# Shaping a nanobody against a bacterial ABM domain-containing protein

The target, a bacterial ABM domain-containing protein: MYSRNVSFKLKAKSAAEFTKILEGEVIPLLRRQRGFDDAISFIAPERNEAVTISLWNKKEDAETYNQKTYPEILRALSRVIEGTPKVETFEVGNSTSHQIAASAVGC

The starting nanobody: QVQLQESGGGLVQAGGSLRLSCAASGSISSDSIMTWYRQAPGKQREWVATMLVVGVANYASSVEGRFTLSRDNAKNTVYLQMNSLKPEDTAVYYCNLLQGSREYWGQGTQVTVSS

Folding the sequences together gives this model.
């Protein structure tokens, strides 16, 4: 299982609109993606920052999303973000809400 | 392997217009991101505008409505159209390309707006 972590710098006073775009446009697109598992957003309105984390069953599914669908996400968010978001990917090591195949036993 | 060259800077009176160009040479991927920054004397470099994806750009609040990004894919060139220029727009303008994990910078072009 893989995570895709995206860090945003928000325009001033845009946290509420950012959240509305996530709920109304971004999350529905994510739910239709092959291999999409879950997503969570973190908002720091006083710092004009946000982080979204999406979880993917396979690395290939996250890569396909990045190539084919993420540009639509950027279009939807373009008016509420500054610069370009920072994207980082990780293997999921441990989770209390997901069974991680090689490490699911040791807790 | 990627080289960036800015051009189009110069001296202009307040209210005037300039068009900056950033020409990229070398191997350019379709997922590359091109950004303009500027730096006035004695100040930190500030973000101006980013071409996020084809046809989609975002802008700093200080320039929104006055500056417009465009891209000519055939020439590997990004343009910054700067209208209604103000003395506070005076700075060296730098082009930045992000491709994969590699970041490339141009040498910069001077823009001077007189009152």
């Amino acid at each position: 299982m893989y995570s895709r972590n995206v860090s945003f710098k928000l325009k001033a006073k845009s946290a509420a609109e950012f959240t509305k775009i996530l709920e109304g446009e971004v999350i529905p697109l994510l739910r239709r993606q092959r291999g999409f598992d879950d997503a969570i957003s973190f908002i720091a309105p006083e710092r004009n920052e946000a982080v979204t984390i999406s979880l993917w069953n396979k690395k290939e599914d996250a890569e396909t999303y990045n190539q084919k669908t993420y540009p639509e996400i950027l279009r939807a968010l373009s008016r509420v973000i500054e610069g370009t978001p920072k994207v980082e990917t990780f293997e999921v090591g441990n989770s209390t809400s997901h069974q991680i195949a090689a490490s699911a036993v040791g807790c | 392997q990627v080289q960036l060259q800015e051009s189009g800077g110069g001296l202009v009176q307040a209210g005037g217009s300039l068009r900056l160009s950033c020409a990229a040479s070398g191997s350019i991927s379709s997922d590359s991101i091109m950004t303009w920054y500027r730096q006035a004397p004695g100040k930190q470099r500030e973000w101006v505008a980013t071409m996020l994806v084809v046809g989609v750009a975002n802008y700093a609040s200080s320039v929104e409505g006055r500056f417009t990004l465009s891209r000519d894919n055939a020439k590997n060139t990004v343009y910054l159209q700067m209208n209604s220029l103000k003395p506070e727009d005076t700075a060296v303008y730098y082009c930045n390309l992000l491709q994969g994990s590699r970041e490339y910078w141009g040498q910069g072009t001077q823009v001077t707006v007189s009152s």

Numbering is sequential along each chain and follows no antibody scheme. Every structure and every change in binding described here is computed rather than measured.

The nanobody starts on a target helix and the loop that follows it. Along the helix, binder V53, V56 and L52, all in CDR2, meet target P71, R75 and S78 respectively. Binder I33 in CDR1, framework W47, and T50 and L52 in CDR2 cover the target loop from E82 to T84, while binder N58 hydrogen-bonds to the backbone of target I81 and G83. Target K11 makes a salt bridge with binder E64 and a hydrogen bond to the backbone of binder Y59.

Each candidate is built from, and compared with, the best design so far: the incumbent.

## L98Q/G100W

With L98Q/G100W, both in CDR3, the modelled interaction gets stronger. Neither old residue has a lasting contact. Now Q98 hydrogen-bonds to the backbone of target P85, and W100 lies against target R4, A62, E63, N66 and T89.

The pose shifts: binder D31 reaches target N66 and Q67 and binder I33 reaches target L74, while some CDR2 contacts lapse. A broad ring spanning helix and strands and an amide that pairs with exposed backbone are both plausible gains, though their shares cannot be separated. This candidate becomes the incumbent.

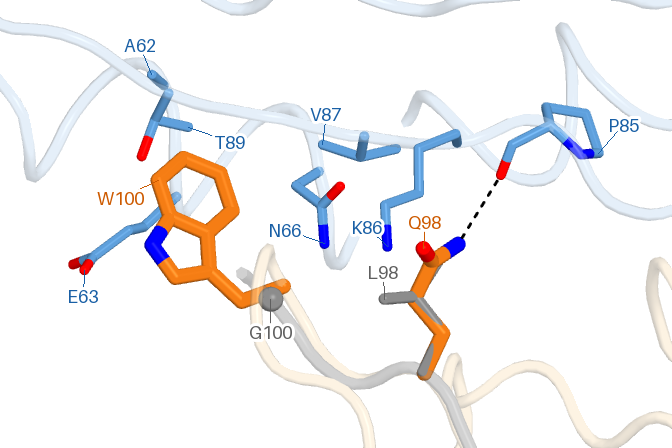
L98Q/G100W with the old binder overlaid on the new pose, showing old side chains in gray, new ones in orange, and target residues including E63, N66, P85 and T89 in blue. Dashes in these pictures mark polar contacts in a single prediction; the text follows the consensus of the predictions, so the two can differ.

## D31T/V54P

D31T/V54P leaves computed binding about level. In CDR1, T31 keeps contact with target Q67 and trades the hydrogen bond to target N66 for contact with P71. In CDR2, P54 only grazes target R75, to which V54 makes a backbone hydrogen bond. The new packing may offset the lost bonds, or those bonds may matter little. The incumbent stays.

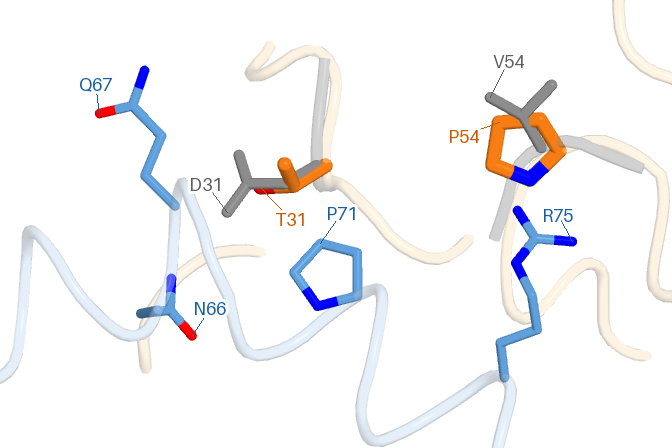
D31T/V54P beside target N66, Q67, P71 and R75.

## D31A/W100I

D31A/W100I underperforms badly in silico and is dropped. Alanine cannot make the side-chain hydrogen bond to target N66, and I100 merely brushes target N66, V87 and T89. Binder E103 also loses a salt bridge to target K86. Isoleucine is hydrophobic but probably too compact to replace a flat indole ring, although both swaps may contribute.

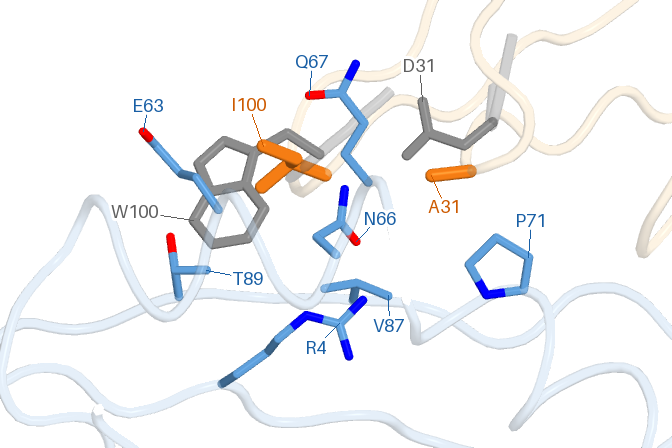
D31A/W100I among target residues including R4, E63, N66, Q67 and T89.

## D31E/T50S

Computed binding goes up with D31E/T50S. Like aspartate, E31 hydrogen-bonds to target N66 and rests against Q67. In CDR2, S50 retains threonine's hydrogen bond to target T84 but, lacking the methyl group, gives up the packing there. Such similar contacts do not explain the gain. Both swaps carry forward.

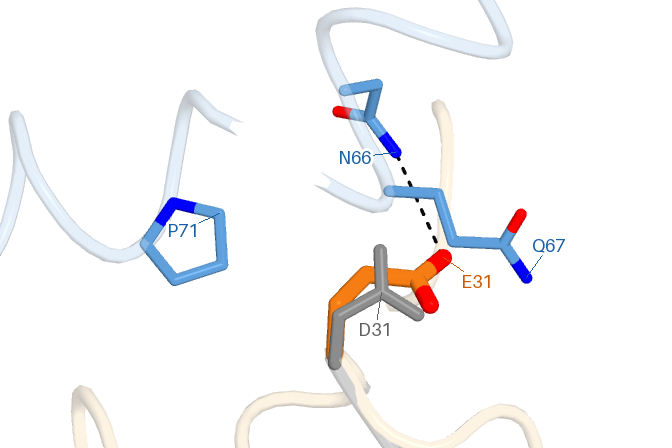
D31E next to target N66, Q67 and P71.

## N58R/S101G

N58R/S101G is predicted to destabilize the complex greatly. In the incumbent, N58 hydrogen-bonds to the backbone of target S78 and I81, while S101 in CDR3 lies along target V87 and E88 and hydrogen-bonds to T89. The candidate cannot be placed reliably on the target, so its contacts are unknown. Disturbing both polar anchors is a possible cause, and neither swap is kept.

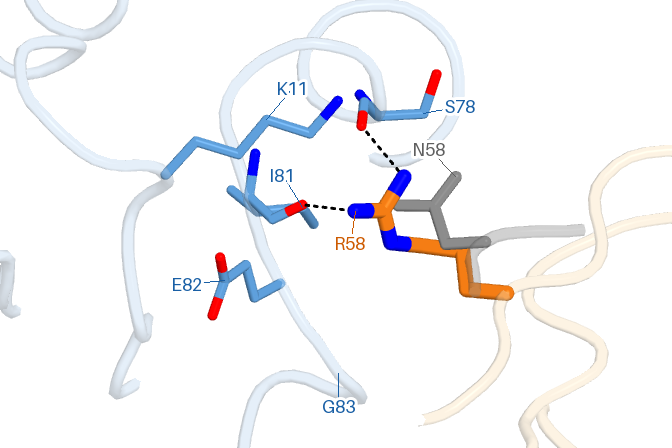
N58R with target K11, S78, I81, E82 and G83.

## I33L/L52V

The modelled interaction gets much weaker with I33L/L52V. The incumbent's I33 sits against target L74 and T84, and its L52 against target S78 and I81. No dependable pose emerges for comparison. Both swaps preserve hydrophobicity, which suggests that length or branching matters at one position or both. The incumbent stands.

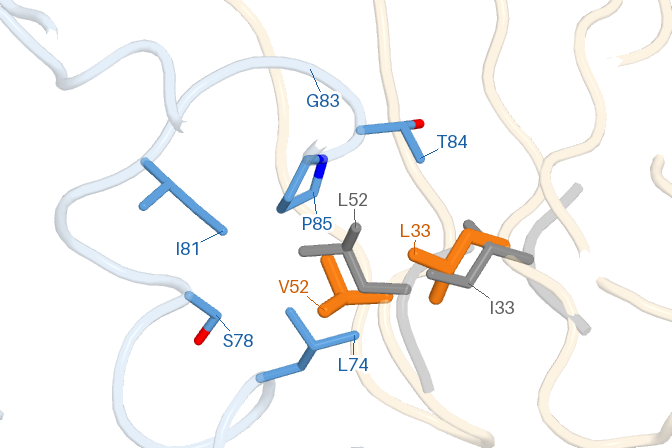
I33L/L52V near target residues including L74, S78, I81 and T84.

## N58S/S101Y

Computed binding goes down sharply for N58S/S101Y, which is set aside. S58 loses the bonds to the target backbone and only skims target K11, S78 and I81. Y101 retains just a faint contact with target V87, and binder E31 loses its bond to target N66. Serine may be too short at 58, and tyrosine too bulky to lie along the strand.

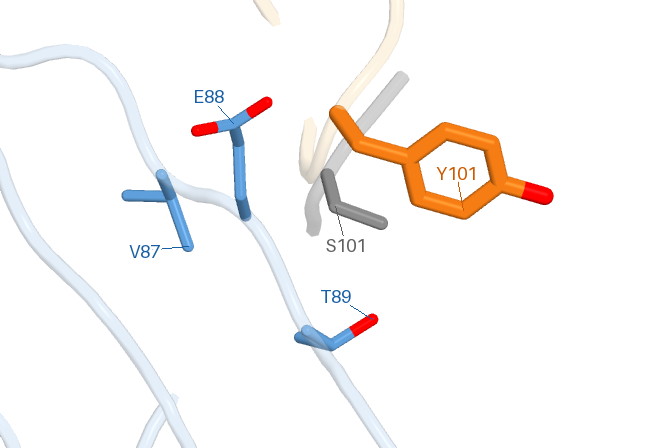
S101Y beside target V87, E88 and T89.

## V54I/N58R

In silico, V54I/N58R underperforms by a wide margin. I54 preserves the backbone hydrogen bond to target R75. R58 still bonds to target S78, but loses the backbone of I81 and brings a positive charge close to target K11. Repulsion and excess length would fit both candidates carrying N58R, though neither isolates it. The incumbent is unchanged.

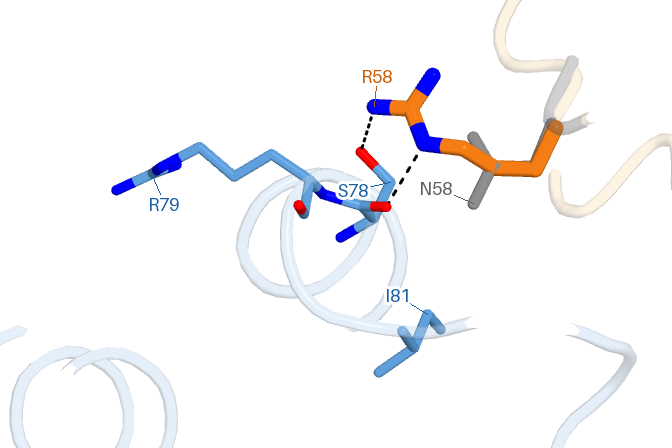
N58R alongside target S78, R79 and I81.

## V53T/S101T

V53T/S101T outperforms the incumbent in silico and replaces it. T53 stays against target P71 and R75 but leaves L74. T101 rests along target V87, E88 and T89, without serine's hydrogen bond to T89. Binder E31 loses its bond to target N66, and binder L52 its contact with target I81.

The contacts offer no clear explanation. Threonine's extra methyl may fit the strand more snugly at 101, but either swap could be responsible.

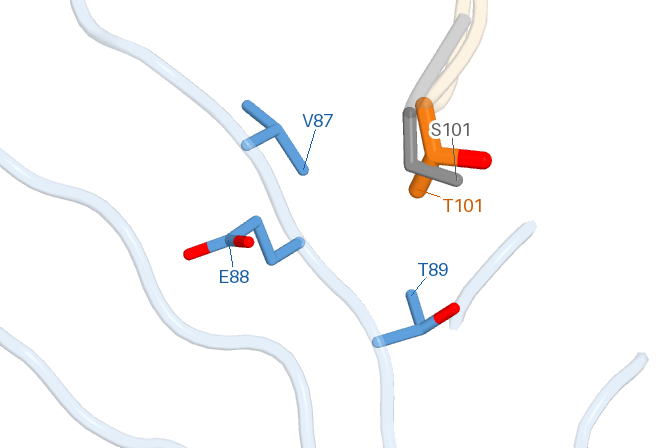
S101T against target V87, E88 and T89.

## S50G/V56G

With S50G/V56G, the modelled interaction becomes far weaker. Position 50 loses its hydrogen bond to target T84, and position 56 its contact with target R75. Binder L52 and T53 also let go of target S78 and P71 respectively. Glycine removes side chains and adds flexibility, so CDR2 probably loosens as a whole. Both swaps are discarded.

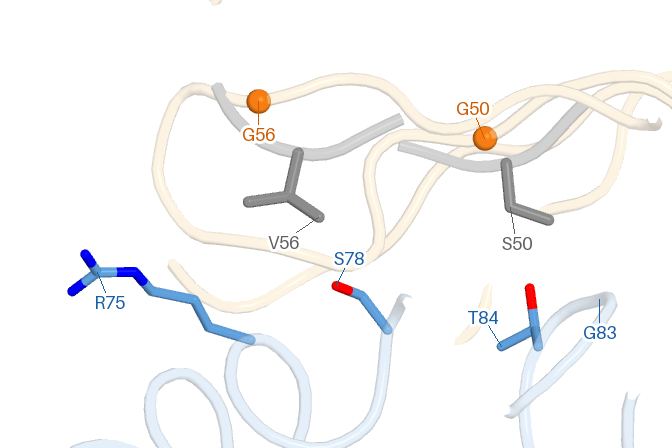
S50G/V56G with target R75, S78, G83 and T84.

## L52F/E103D

L52F/E103D is predicted to destabilize the complex severely and goes no further. F52 reaches target L74 and I81 as well as S78, while the shorter D103 loses a marginal contact with target K86. Binder T53 comes off target P71 and R75, and binder T101 off target T89. The larger ring may win its contacts at its neighbours' expense.

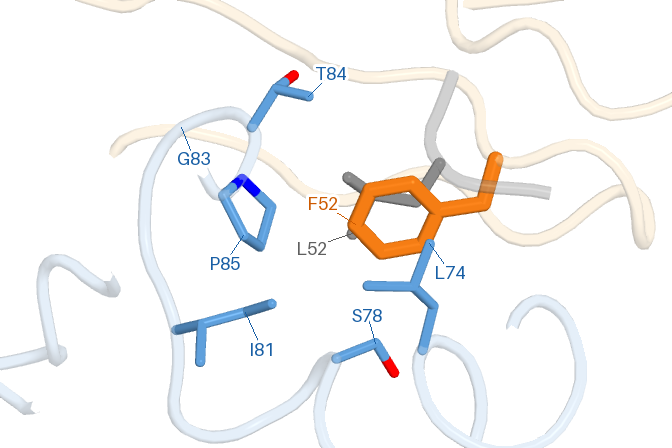
L52F among target residues including L74, S78, I81 and T84.

## E31D/W100G

E31D/W100G sends computed binding steeply down. Both positions revert to their starting residues, and neither holds a contact: D31 leaves target Q67, and G100 vacates the whole patch under the tryptophan. Binder T101 also slips from target V87 and E88. The missing ring is the likelier cause, since D31 reaches the target in an earlier incumbent that has W100. Neither reversion is kept.

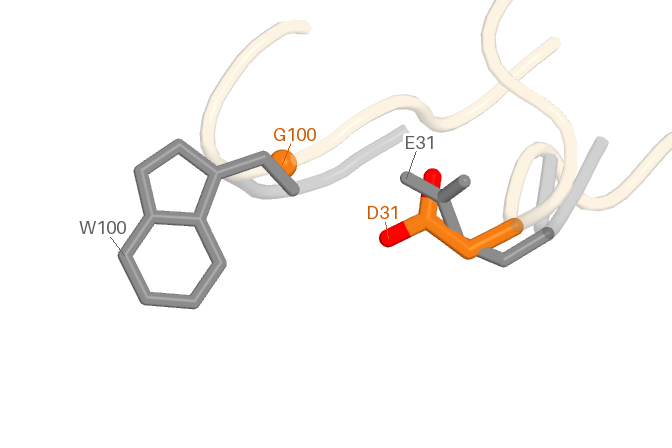
E31D/W100G with the old binder overlaid on the new pose and no target residue near enough to draw.

## I33L/W100D

I33L/W100D heavily underperforms in silico, so the incumbent remains. L33 keeps target T84 but loses L74, and D100 finds no stable partner. The pose shifts, and binder T35 loses its hydrogen bond to target T84. Aspartate lacks the ring's surface, and its charge may be unwelcome near target E63.

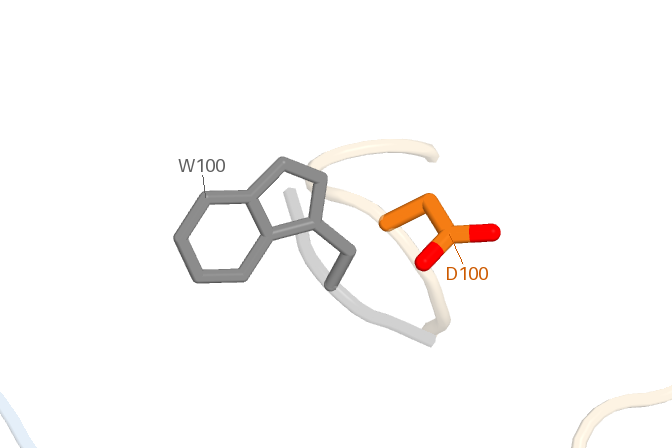
W100D with the old binder superposed on the new pose and no target residue within drawing range.

## T101P/E103R

A much weaker modelled interaction follows T101P/E103R. P101 loses the target strand from V87 to T89, R103 makes no lasting contact, and binder W100 loses target A62. Proline may bend CDR3 away from the strand, while arginine may be repelled by target K86, which the glutamate lightly touches. The candidate is dropped.

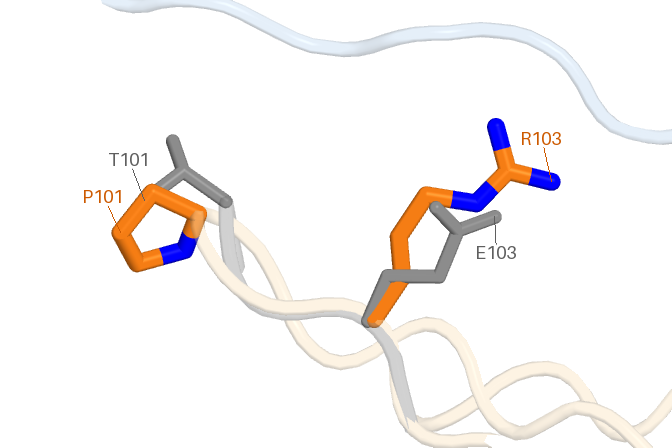
T101P/E103R with the old binder overlaid on the new pose and no target residue close enough to appear.

## W100G/E103Q

Computed binding falls a long way with W100G/E103Q. G100 gives up all of the tryptophan's contacts, and neutral Q103 no longer grazes target K86. As the pose shifts, binder E31, I33 and T35 lose their holds on target Q67, L74 and T84 respectively. This is consistent with W100 helping to seat CDR1 too. The incumbent stays.

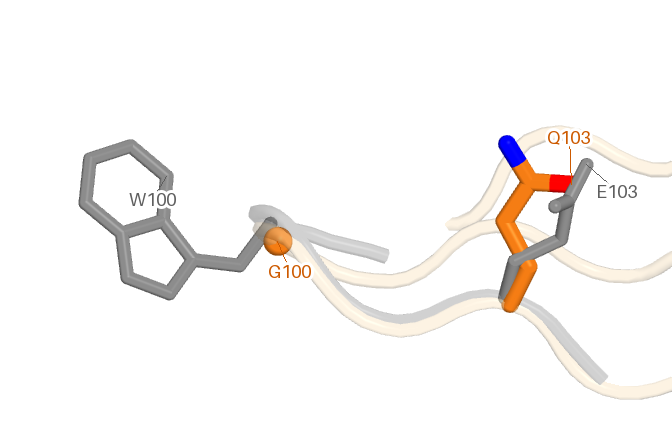
W100G/E103Q with the old binder laid over the new pose and no target residue near enough to show.

## S29Q/W100R

S29Q/W100R is predicted to destabilize the complex strongly and is not retained. Position 29 in CDR1 has no lasting contact before or after. R100 only brushes target N66 and forms no salt bridge with target E63. Size alone seems insufficient: a flexible, charged chain is probably a poor substitute for a rigid aromatic face.

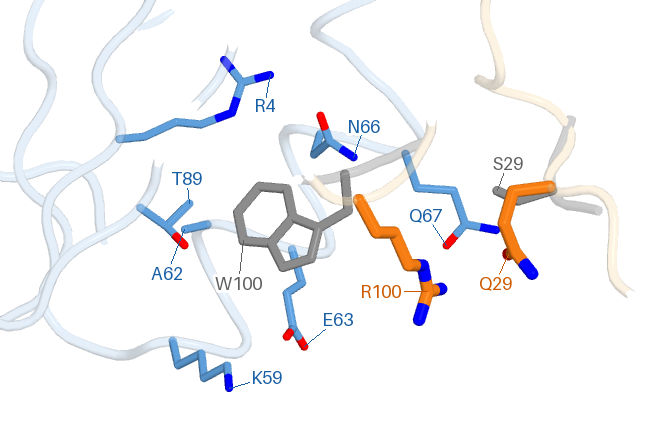
S29Q/W100R with target residues including R4, A62, E63, N66 and T89.

## E31T/E103W

E31T/E103W underperforms the incumbent greatly in silico. T31 keeps target Q67 and adds P71, while W103 lies against target T84 and K86, where glutamate has only a faint contact with K86. These added contacts do not explain the loss. Removing two negative charges might matter near a target surface with several basic residues, but that is conjecture. Neither swap carries forward.

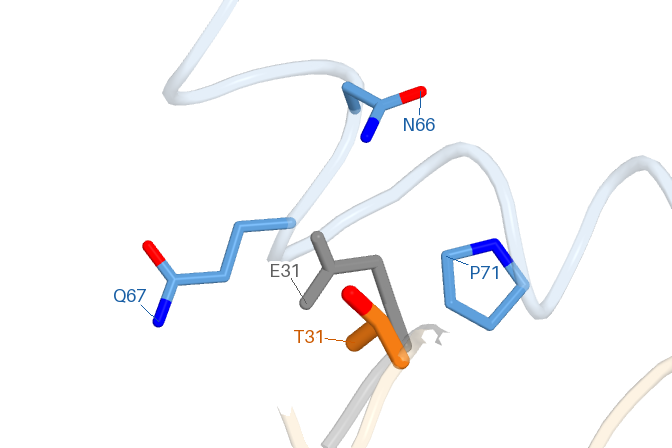
E31T beside target N66, Q67 and P71.

## S29A/T53G

The modelled interaction weakens greatly with S29A/T53G. Position 29 again makes no lasting contact, while G53 loses target P71 and R75. Binder S50 moves its hydrogen bond from target T84 to the G83 backbone, and binder Y37 picks up T84. Lost packing on the helix is the likelier cause. The incumbent holds.

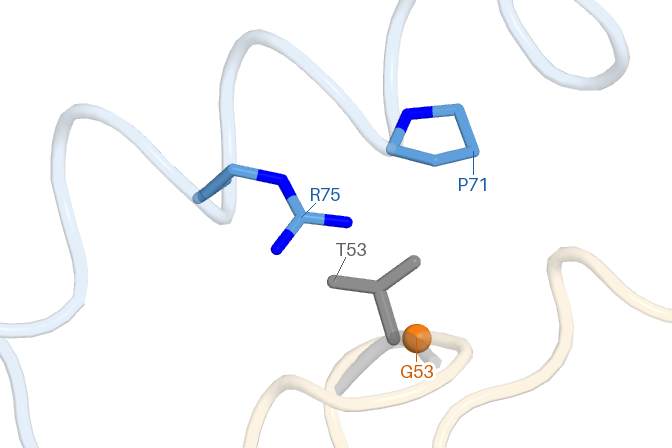
T53G next to target P71 and R75.

## The final design

The best design overall carries D31E/T50S/V53T/L98Q/G100W/S101T. It far outperforms the starting nanobody in silico, and its interface is predicted with confidence.

Its sequence: QVQLQESGGGLVQAGGSLRLSCAASGSISSESIMTWYRQAPGKQREWVASMLTVGVANYASSVEGRFTLSRDNAKNTVYLQMNSLKPEDTAVYYCNLQQWTREYWGQGTQVTVSS

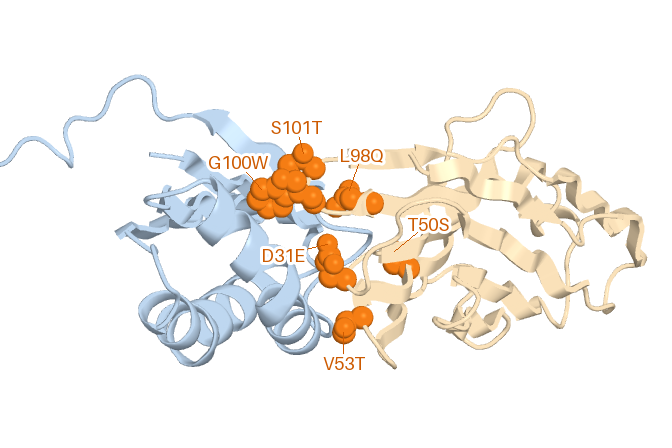
The final complex, with the target in pale blue, the binder in pale orange, and side chains that differ from the start as orange spheres.

## What this target wants from a binder

Because the swaps come in pairs, preferences at single positions are inferences. In CDR3, the predictions favor tryptophan at 100, covering target R4, A62, E63, N66 and T89. Around it they favor an amide at 98 to bond with the backbone of target P85, and a small hydroxyl-bearing residue at 101 along the target strand.

On the target's helix and adjoining loop, they favor closely fitted hydrophobic side chains at binder I33, W47, L52 and V56, with a compact branched residue at 53. Hydroxyls at binder 35 and 50 bond to target T84, and binder N58 holds the backbone of target S78 and I81. Binder position 31, a glutamate against target Q67, has a less certain preference.

The predictions argue against replacing binder W100 with small, aliphatic or charged residues, putting glycine at contact positions, or reshaping I33 and L52. They also disfavor arginine or serine at 58 and tyrosine or proline at 101. Binder E103 is best left alone despite its faint contact, since every candidate that changes it has much weaker computed binding.